The target is a single domain-containing protein from Lamiinae: MLICKFILVGKTHCYSEITGLMEKGEEISLEGQCRKATCGENGKIIIRKCKNIPISPCGIVAADFTEPFPLCCPHPKLCSKNNN

The starting antibody Fv, with heavy (HC) and light (LC) chains each numbered sequentially: VH: QVQLVQSGGEVKKPGASVKVSCKASGYSFVFYPLSWVRQAPGQGLEWMGWINPLDGTTNYEQKFQGRVTMTTDTSTGTAYMELRSLTSDDTAVYYCARLSRYRYKGRYYYTLDVWGQGTTVTVSS VL: DIQLTQSPDSLAVSLGERATINCKSSQSLTNGIKIYPFLAWYQQKPGQPPKLLIYWAATRASGVPDRFSGSGSGTDFTLTISSLQAEDVAVYYCQQQSGNTLTFGGGTKVDIK

Co-folded model of the target and the binder:
């Protein structure tokens, strides 16, 4: 019974303790980590992280781990006369 | 390459039914829900519902409940949408679209990431 | 019964100029203070099916040029085309969900001035 369940996970689902059970093609934003997990082929979980950000003359808005990926990612701060 | 190819256009009389097909390729069909969206001439997009081929579960927009039936044939990777009791108001382009699922804080969020080419259905006397 | 209201209904923008399209939701997508994030944008060029442009409010779909960006919070969301190109002439739709029901905005037609 456990062997059949693991075979199904490899064929149609992904599993990890961090993500739990995922159907193929399902995506999840990993709370508190600012990462995205995607259930791909053959039970493989693909992790995506924030992209490197370009340098801004007005600095960088730091990561916000209360937001879902990719909105949690750090990004260049917008320049304005009140925030410079 | 992920692709959705729909059946050809149809002309129907009021009161008839139409069944539109959508053949999927390039991905694992059984595990992505398929949605149907229509667009009347000169109008916006109207979501009709979706079917999950994994278990045949359907979710229909209330407006179409009772008139629409969505099915799949997993052996061919094909989805079907049948709309019954047609009126001239059902004249539209009908699209199938693959539903991508995103989960955050226990909630599911859906987008339509791959679309078929559309099937024109004309309902006229 | 979530409604999406897009504005403007149509807009004309000179080539190379910024186009801004707004989408307002009639209800919050979450309980409480944070409305999230669930807004997608679709582009439909004349005679073509819609194409996913932006998902999760701000993430560009594969192959979408950098001139397209999404932003917003609460009930108010924006699609921006930073430098309009001729191939960007289309109708743009926002989309969100309520429970398991998807809804689309009424569309915004973008033309070249």
């Amino acid at each position: 019974m456990l062997i059949c369940k693991f075979i199904l996970v490899g064929k149609t689902h992904c599993y990890s303790e961090i993500t739990g059970l995922m159907e193929k093609g399902e995506e999840i934003s990993l709370e508190g980590q600012c990462r995205k997990a995607t259930c791909g082929e053959n039970g493989k979980i693909i992790i995506r992280k924030c992209k490197n950000i370009p340098i801004s003359p007005c600095g960088i808005v730091a990561a916000d781990f209360t937001e879902p990926f990719p909105l949690c990612c750090p990004h260049p701060k917008l320049c304005s006369k009140n925030n410079n | 390459q992920v692709q959705l190819v729909q059946s050809g256009g149809e002309v129907k009389k009021p009161g008839a039914s139409v069944k539109v097909s959508c053949k999927a390729s390039g991905y694992s069909f059984v595990f992505y829900p398929l949605s149907w969206v229509r667009q009347a001439p000169g109008q916006g997009l109207e979501w009709m519902g979706w079917i999950n081929p994994l278990d045949g579960t359907t979710n229909y927009e209330q407006k179409f409940q009772g008139r629409v039936t969505m099915t799949t044939d997993t052996s061919t990777g094909t989805a079907y949408m049948e709309l019954r009791s047609l009126t001239s108001d059902d004249t539209a382009v009908y699209y199938c679209a693959r539903l991508s699922r995103y989960r955050y804080k226990g909630r599911y969020y859906y987008t339509l990431d791959v679309w078929g080419q559309g099937t024109t259905v004309t309902v006229s006397s | 019964d979530i409604q999406l209201t897009q504005s403007p209904d149509s807009l004309a923008v000179s080539l190379g100029e910024r186009a801004t399209i707004n989408c307002k939701s009639s209800q919050s997508l979450t309980n409480g203070i944070k409305i999230y994030p669930f807004l997608a944008w679709y582009q439909q060029k004349p005679g073509q099916p819609p194409k996913l442009l932006i998902y999760w409010a701000a993430t560009r779909a594969s192959g979408v040029p950098d001139r397209f960006s999404g932003s917003g919070s609460g009930t108010d969301f924006t699609l921006t085309i930073s430098s309009l190109q001729a191939e960007d002439v289309a109708v743009y739709y926002c989309q969100q969900q309520s429970g398991n029901t998807l809804t689309f905005g009424g569309g915004t037609k973008v033309d070249i001035k």

All structures and binding effects here come from computational prediction, and none from a laboratory test.

What does HC Y32N + LC K34Y do in the first round?

Predicted binding is weaker than for the starting design, which remains the incumbent. HC Y32, in CDR-H1, rests against target K24 and G25 and hydrogen-bonds to the G25 backbone, while LC K34 forms a salt bridge with target E67. The edits remove a ring and a positive charge. Either could matter, but the variant cannot be placed reliably on the target.

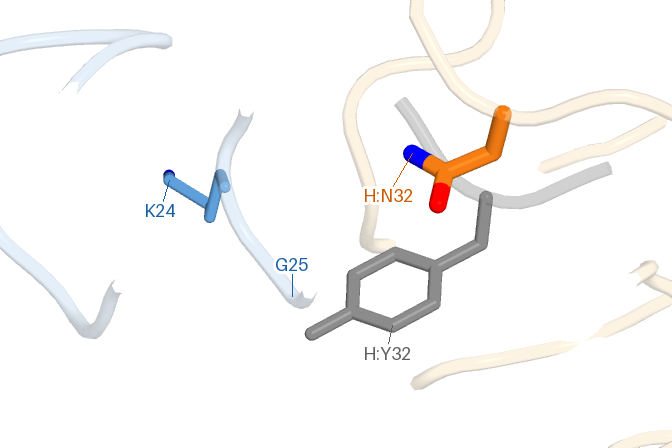
HC Y32N near target K24 and G25, with the old side chain gray, the new one orange and target residues blue. Each close-up shows one of several predicted models, with close polar atoms joined by dashes; the text goes by what most predictions agree on, which may be fewer bonds.

How does HC Y108R fare in CDR-H3?

It ranks lower. The tyrosine hydrogen-bonds to target E26. Arginine might seem a natural partner for glutamate, but it is more flexible and differently shaped, and no dependable structure emerges to show a replacement contact.

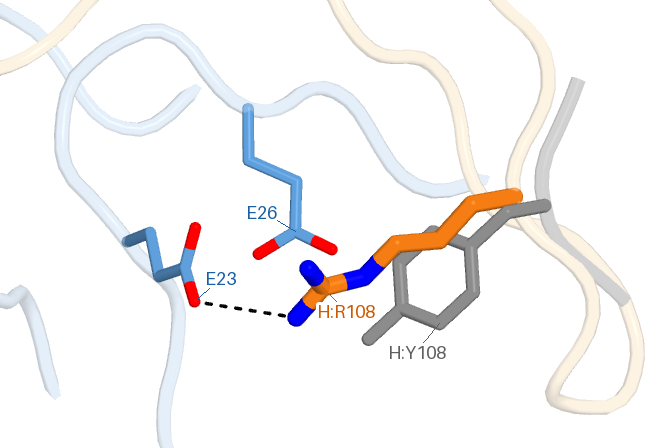
HC Y108R near target E23 and E26.

What comes of HC Y104L + LC K34Y?

Predicted affinity decreases. HC Y104, in CDR-H3, lies across target S29, E31, E67 and P68 and hydrogen-bonds to the T66 backbone. Leucine offers less surface, and the LC edit again removes the charge that pairs with target E67. With the binding geometry uncertain, neither edit can be singled out.

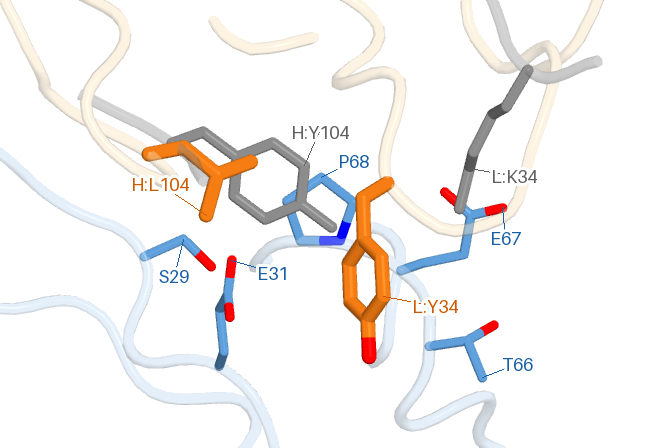
HC Y104L + LC K34Y with target S29, E31, T66, E67 and P68.

And HC R101Y + LC T59R?

This pair ranks lower. HC R101, in CDR-H3, makes a salt bridge with target E23, which neutral tyrosine cannot do. LC T59 touches target P70, a nonpolar neighbor with little to offer arginine. Both explanations are inferences, since the new contacts are unresolved.

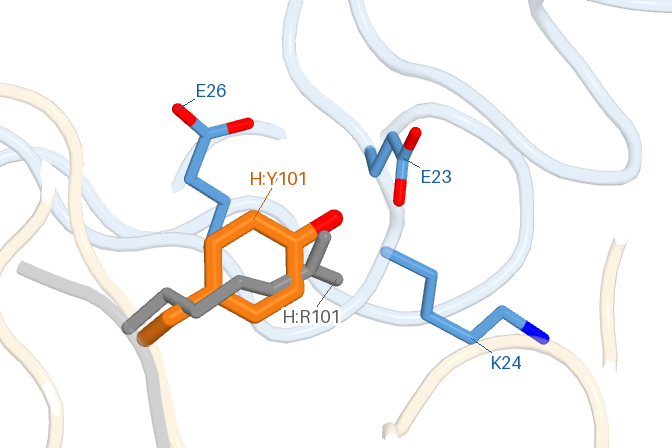
HC R101Y, laid onto the earlier design's pose, near target E23, K24 and E26.

What is the effect of HC L54G in CDR-H2?

Predicted binding weakens. The leucine only grazes target E23, so its contacts hardly explain the result, and the variant has no trustworthy placement. Glycine may loosen the loop.

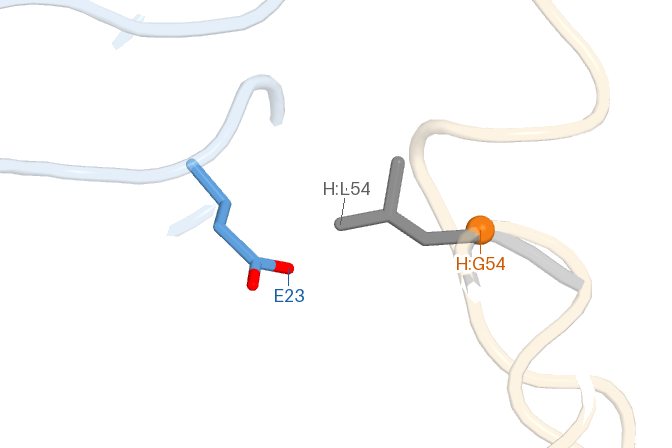
HC L54G, laid onto the earlier design's pose, near target E23.

How does HC Y102F compare?

It ranks below the incumbent. This CDR-H3 tyrosine lies along target E27, I28 and S29, with hydrogen bonds to S29 and the F69 backbone. Phenylalanine lacks only the hydroxyl, which suggests that this group helps hold the loop in place, although the variant's own contacts are uncertain.

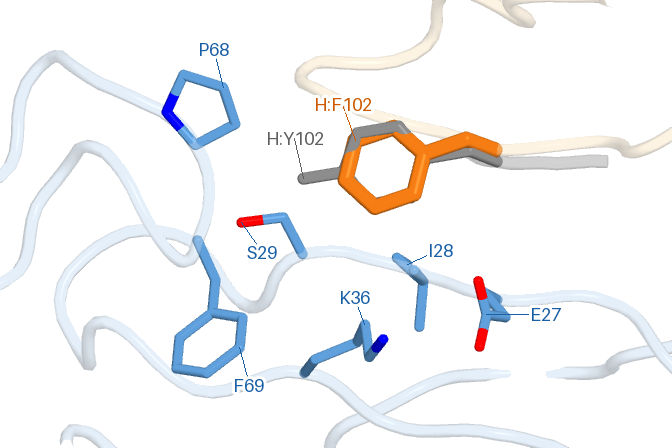
HC Y102F among target E27, I28, S29, K36, P68 and F69.

What happens with HC K105R + LC A57V?

Predicted affinity falls. HC K105, in CDR-H3, leans on target E31, and LC A57 just brushes target L71. Both edits keep the chemistry and add bulk, so crowding is possible, but there is no reliable structure to confirm it.

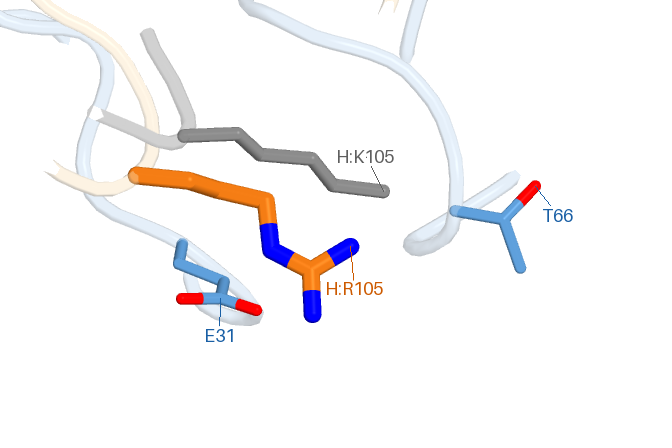
HC K105R near target E31 and T66.

Where does HC R103L + LC Y55F land?

It ranks lower, with no clear binding geometry. HC R103, in CDR-H3, forms a salt bridge with target E26, hydrogen-bonds to the T19 backbone and rests on I28, while its own backbone pairs with E27 and S29. Leucine cannot make the polar side-chain contacts. That seems the likelier cost, as framework residue LC Y55 scarcely reaches target K36.

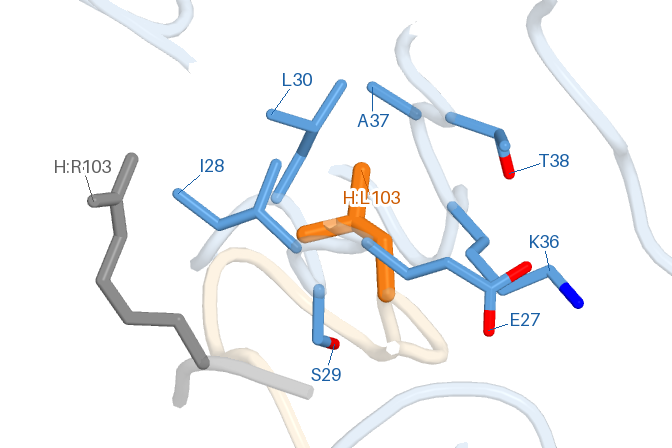
HC R103L, laid onto the earlier design's pose, near target E27, I28, S29 and K36.

What about HC Y32H alone?

Predicted binding is weaker. Histidine keeps a ring but, like asparagine, is shorter than tyrosine and may fail to reach the target G25 backbone or cover K24. The modelled complex is too uncertain to tell.

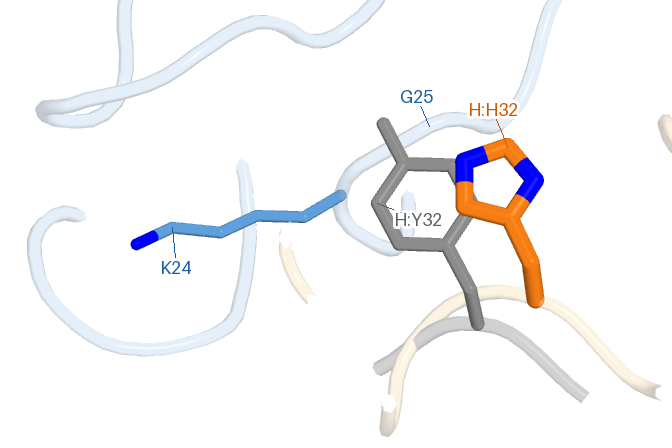
HC Y32H near target K24 and G25.

What does HC L54I + Y104W do?

Predicted affinity increases greatly, and this design becomes the incumbent. Where leucine only grazed target E23, HC I54 sits against both E23 and T12. HC W104 covers target S29, E31, E67 and P68 as tyrosine did, though without the hydrogen bond to T66, and LC K34 no longer rests on E67. A snugger isoleucine and a broader ring plausibly outweigh those losses, but their shares cannot be separated.

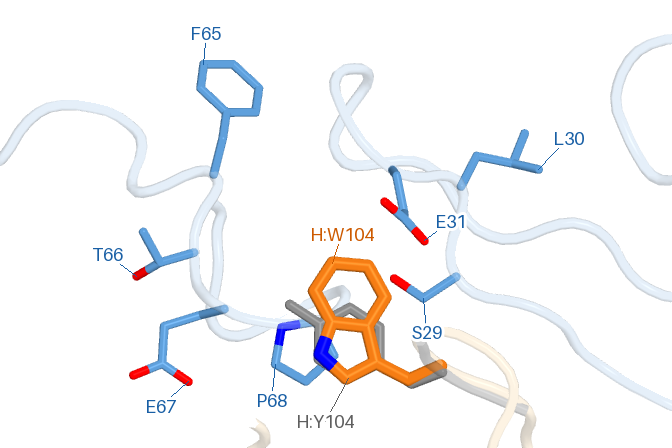
HC Y104W with target S29, E31, T66, E67 and P68.

How does HC P33Y fare on that background?

Predicted binding is stronger, so the edit is carried forward in a new incumbent. The CDR-H1 proline has no consistent contact with the target, whereas tyrosine reaches target E23 and hydrogen-bonds to it. A hydroxyl is a good donor for a carboxylate, which probably explains the gain.

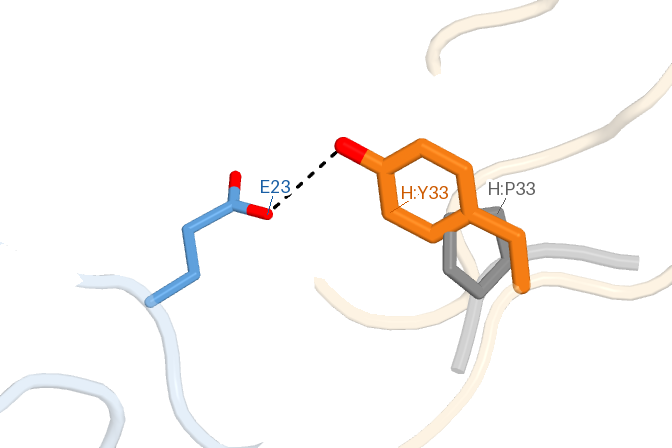
HC P33Y near target E23.

What follows from HC F31L + LC W56F?

The variant ranks lower. In the incumbent, HC F31 of CDR-H1 spreads over target K24, G25, G40 and E41, and leucine loses G40. LC W56, which by now only skims target L71, becomes a phenylalanine touching P70 and L71. HC S28 and V30 gain contacts with target E41, and LC T59 with P70, but HC Y108 loses its hydrogen bond to E26. Added contacts do not guarantee a better prediction.

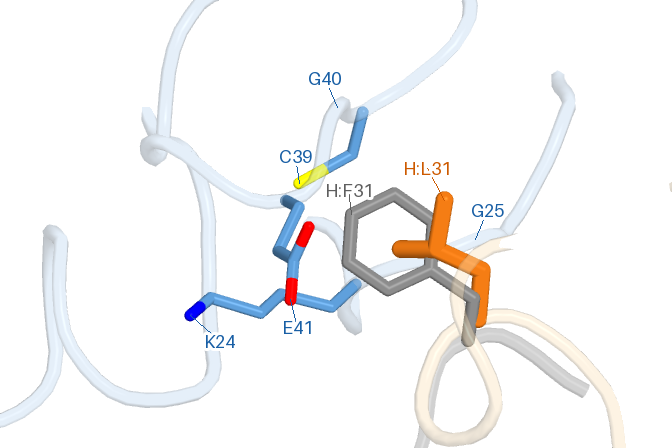
HC F31L with target K24, G25, G40 and E41.

What is the result of HC Y33P + R103G?

Predicted affinity decreases. Restoring proline removes the hydrogen bond to target E23 that accompanied the earlier gain. HC G103 keeps the backbone pairing with target E27 and S29 but gives up arginine's salt bridge to E26, its contact with I28 and its hydrogen bond, now to the L21 backbone. Both edits may contribute.

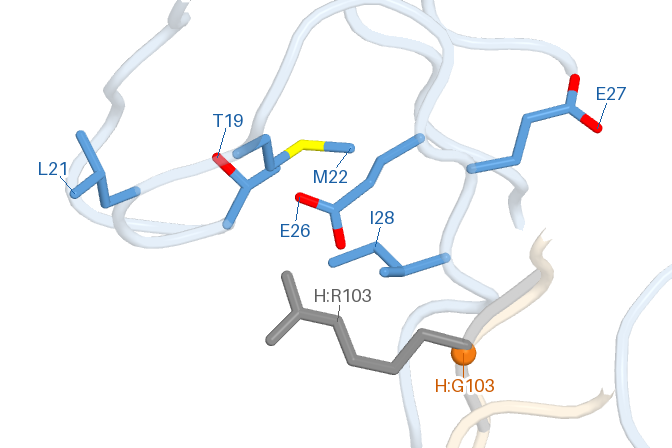
HC R103G near target L21, E26, E27 and I28.

How does HC R103S + LC W56Y turn out?

Predicted binding is far weaker. Serine is uncharged and too short to span target L21 and E26 as arginine does, while LC W56 has only a faint contact with target L71 to lose. The variant cannot be positioned with confidence, so the size of the drop goes unexplained.

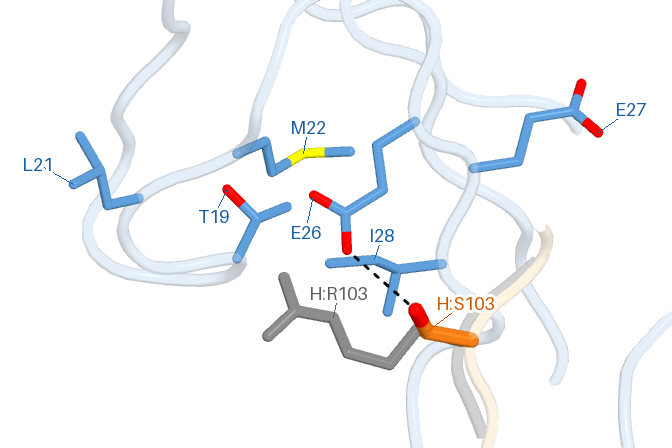
HC R103S near target L21, E26, E27 and I28.

What changes with HC I54F?

The design ranks lower. Phenylalanine touches target T12 as isoleucine does, and LC Y36 gains a contact with target E67, but HC N52 loses its hydrogen bond to E23. The different side chain may unsettle this neighbor in CDR-H2.

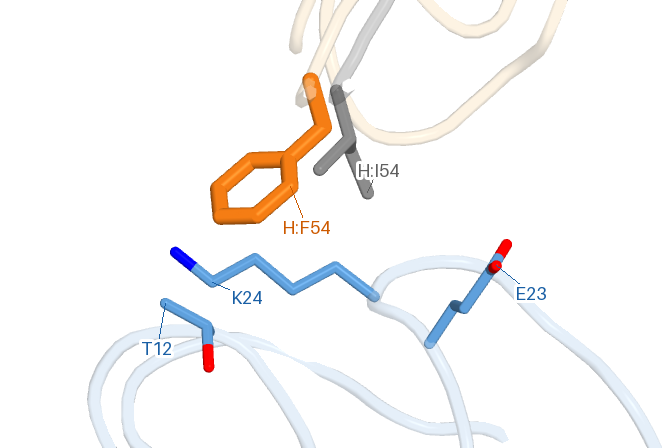
HC I54F near target T12, E23 and K24.

And HC I54D + R103I?

Predicted affinity goes down. HC D54 leaves target T12 for a salt bridge with K24. HC I103 keeps the backbone pairing and touches target E26 and I28, but lacks arginine's polar side-chain contacts. HC R101 picks up a salt bridge to target E26, yet HC N52 and Y108 lose their hydrogen bonds to E23 and E26. The new charge pairs apparently do not compensate.

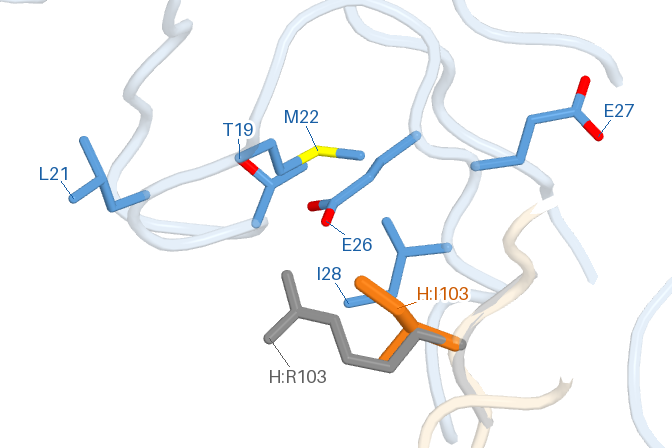
HC R103I near target L21, E26, E27 and I28.

What does HC I54T + R103S give?

It ranks lower. HC T54 still meets target T12, but the bond from HC N52 to target E23 is lost, as with phenylalanine and aspartate. HC S103 retains only the backbone pairing with target E27 and S29. The drop is smaller than when serine came with LC W56Y, so the partner edit seems to matter.

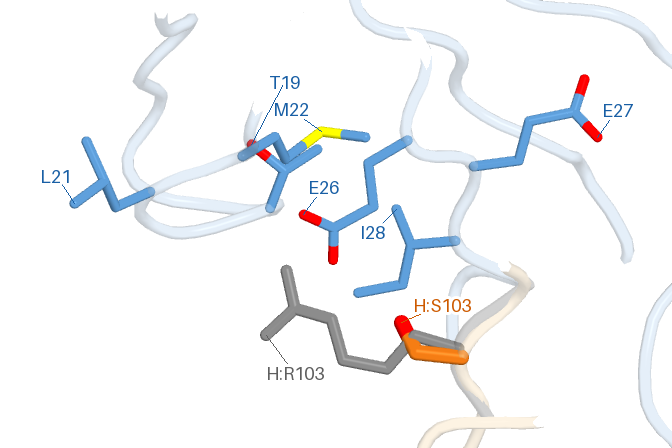
HC R103S near target L21, E26, E27 and I28.

What does HC F31E do?

Predicted binding is essentially unchanged, and the incumbent stays. Glutamate keeps the contacts with target K24 and G25, loses G40 and brings a like charge close to E41, while HC V30 gains a contact with K24. The nearby positive lysine may offset the repulsion, so a ring does not appear essential here.

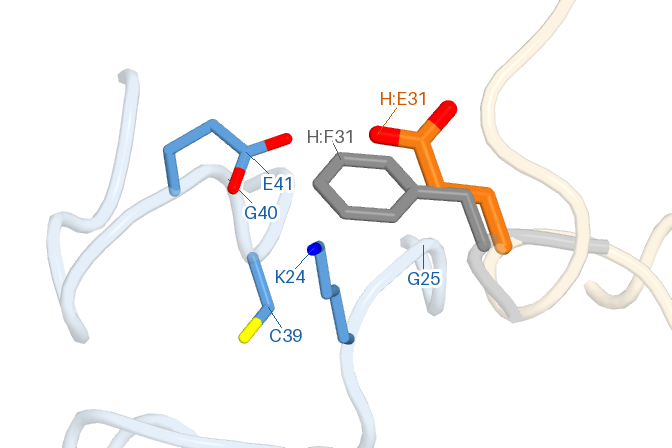
HC F31E with target K24, G25, G40 and E41.

Which design ranks highest overall?

It carries HC P33Y + L54I + Y104W and ranks far above the start, with a moderately confident predicted interface: VH: QVQLVQSGGEVKKPGASVKVSCKASGYSFVFYYLSWVRQAPGQGLEWMGWINPIDGTTNYEQKFQGRVTMTTDTSTGTAYMELRSLTSDDTAVYYCARLSRYRWKGRYYYTLDVWGQGTTVTVSS VL: DIQLTQSPDSLAVSLGERATINCKSSQSLTNGIKIYPFLAWYQQKPGQPPKLLIYWAATRASGVPDRFSGSGSGTDFTLTISSLQAEDVAVYYCQQQSGNTLTFGGGTKVDIK

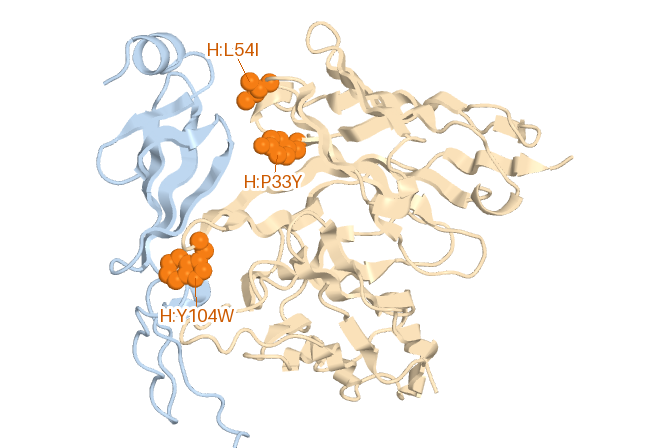
The final complex, with the target pale blue, the binder pale orange and the side chains that differ from the start as orange spheres.

What does this target want from a binder?

The predictions favor a heavy-chain interface built on CDR-H3, whose backbone pairs with the target strand at E27 and S29. Arginines at HC 101 and 103 meet target E23 and E26, tyrosines at HC 102 and 108 supply hydrogen bonds, tryptophan at HC 104 covers the patch around target P68, and HC K105 lies against E31. Target E23 also takes hydrogen bonds from HC Y33 and N52, and isoleucine, beside target T12, is the favored residue among those tried at HC 54.

The predictions discourage dropping the hydroxyl at HC 102, putting arginine at HC 108 and, on the starting design, shortening HC Y32. Every variant lacking either CDR-H3 arginine ranks lower, though always with a second edit present. HC 31 tolerates glutamate, and no round containing an LC edit improves predicted binding.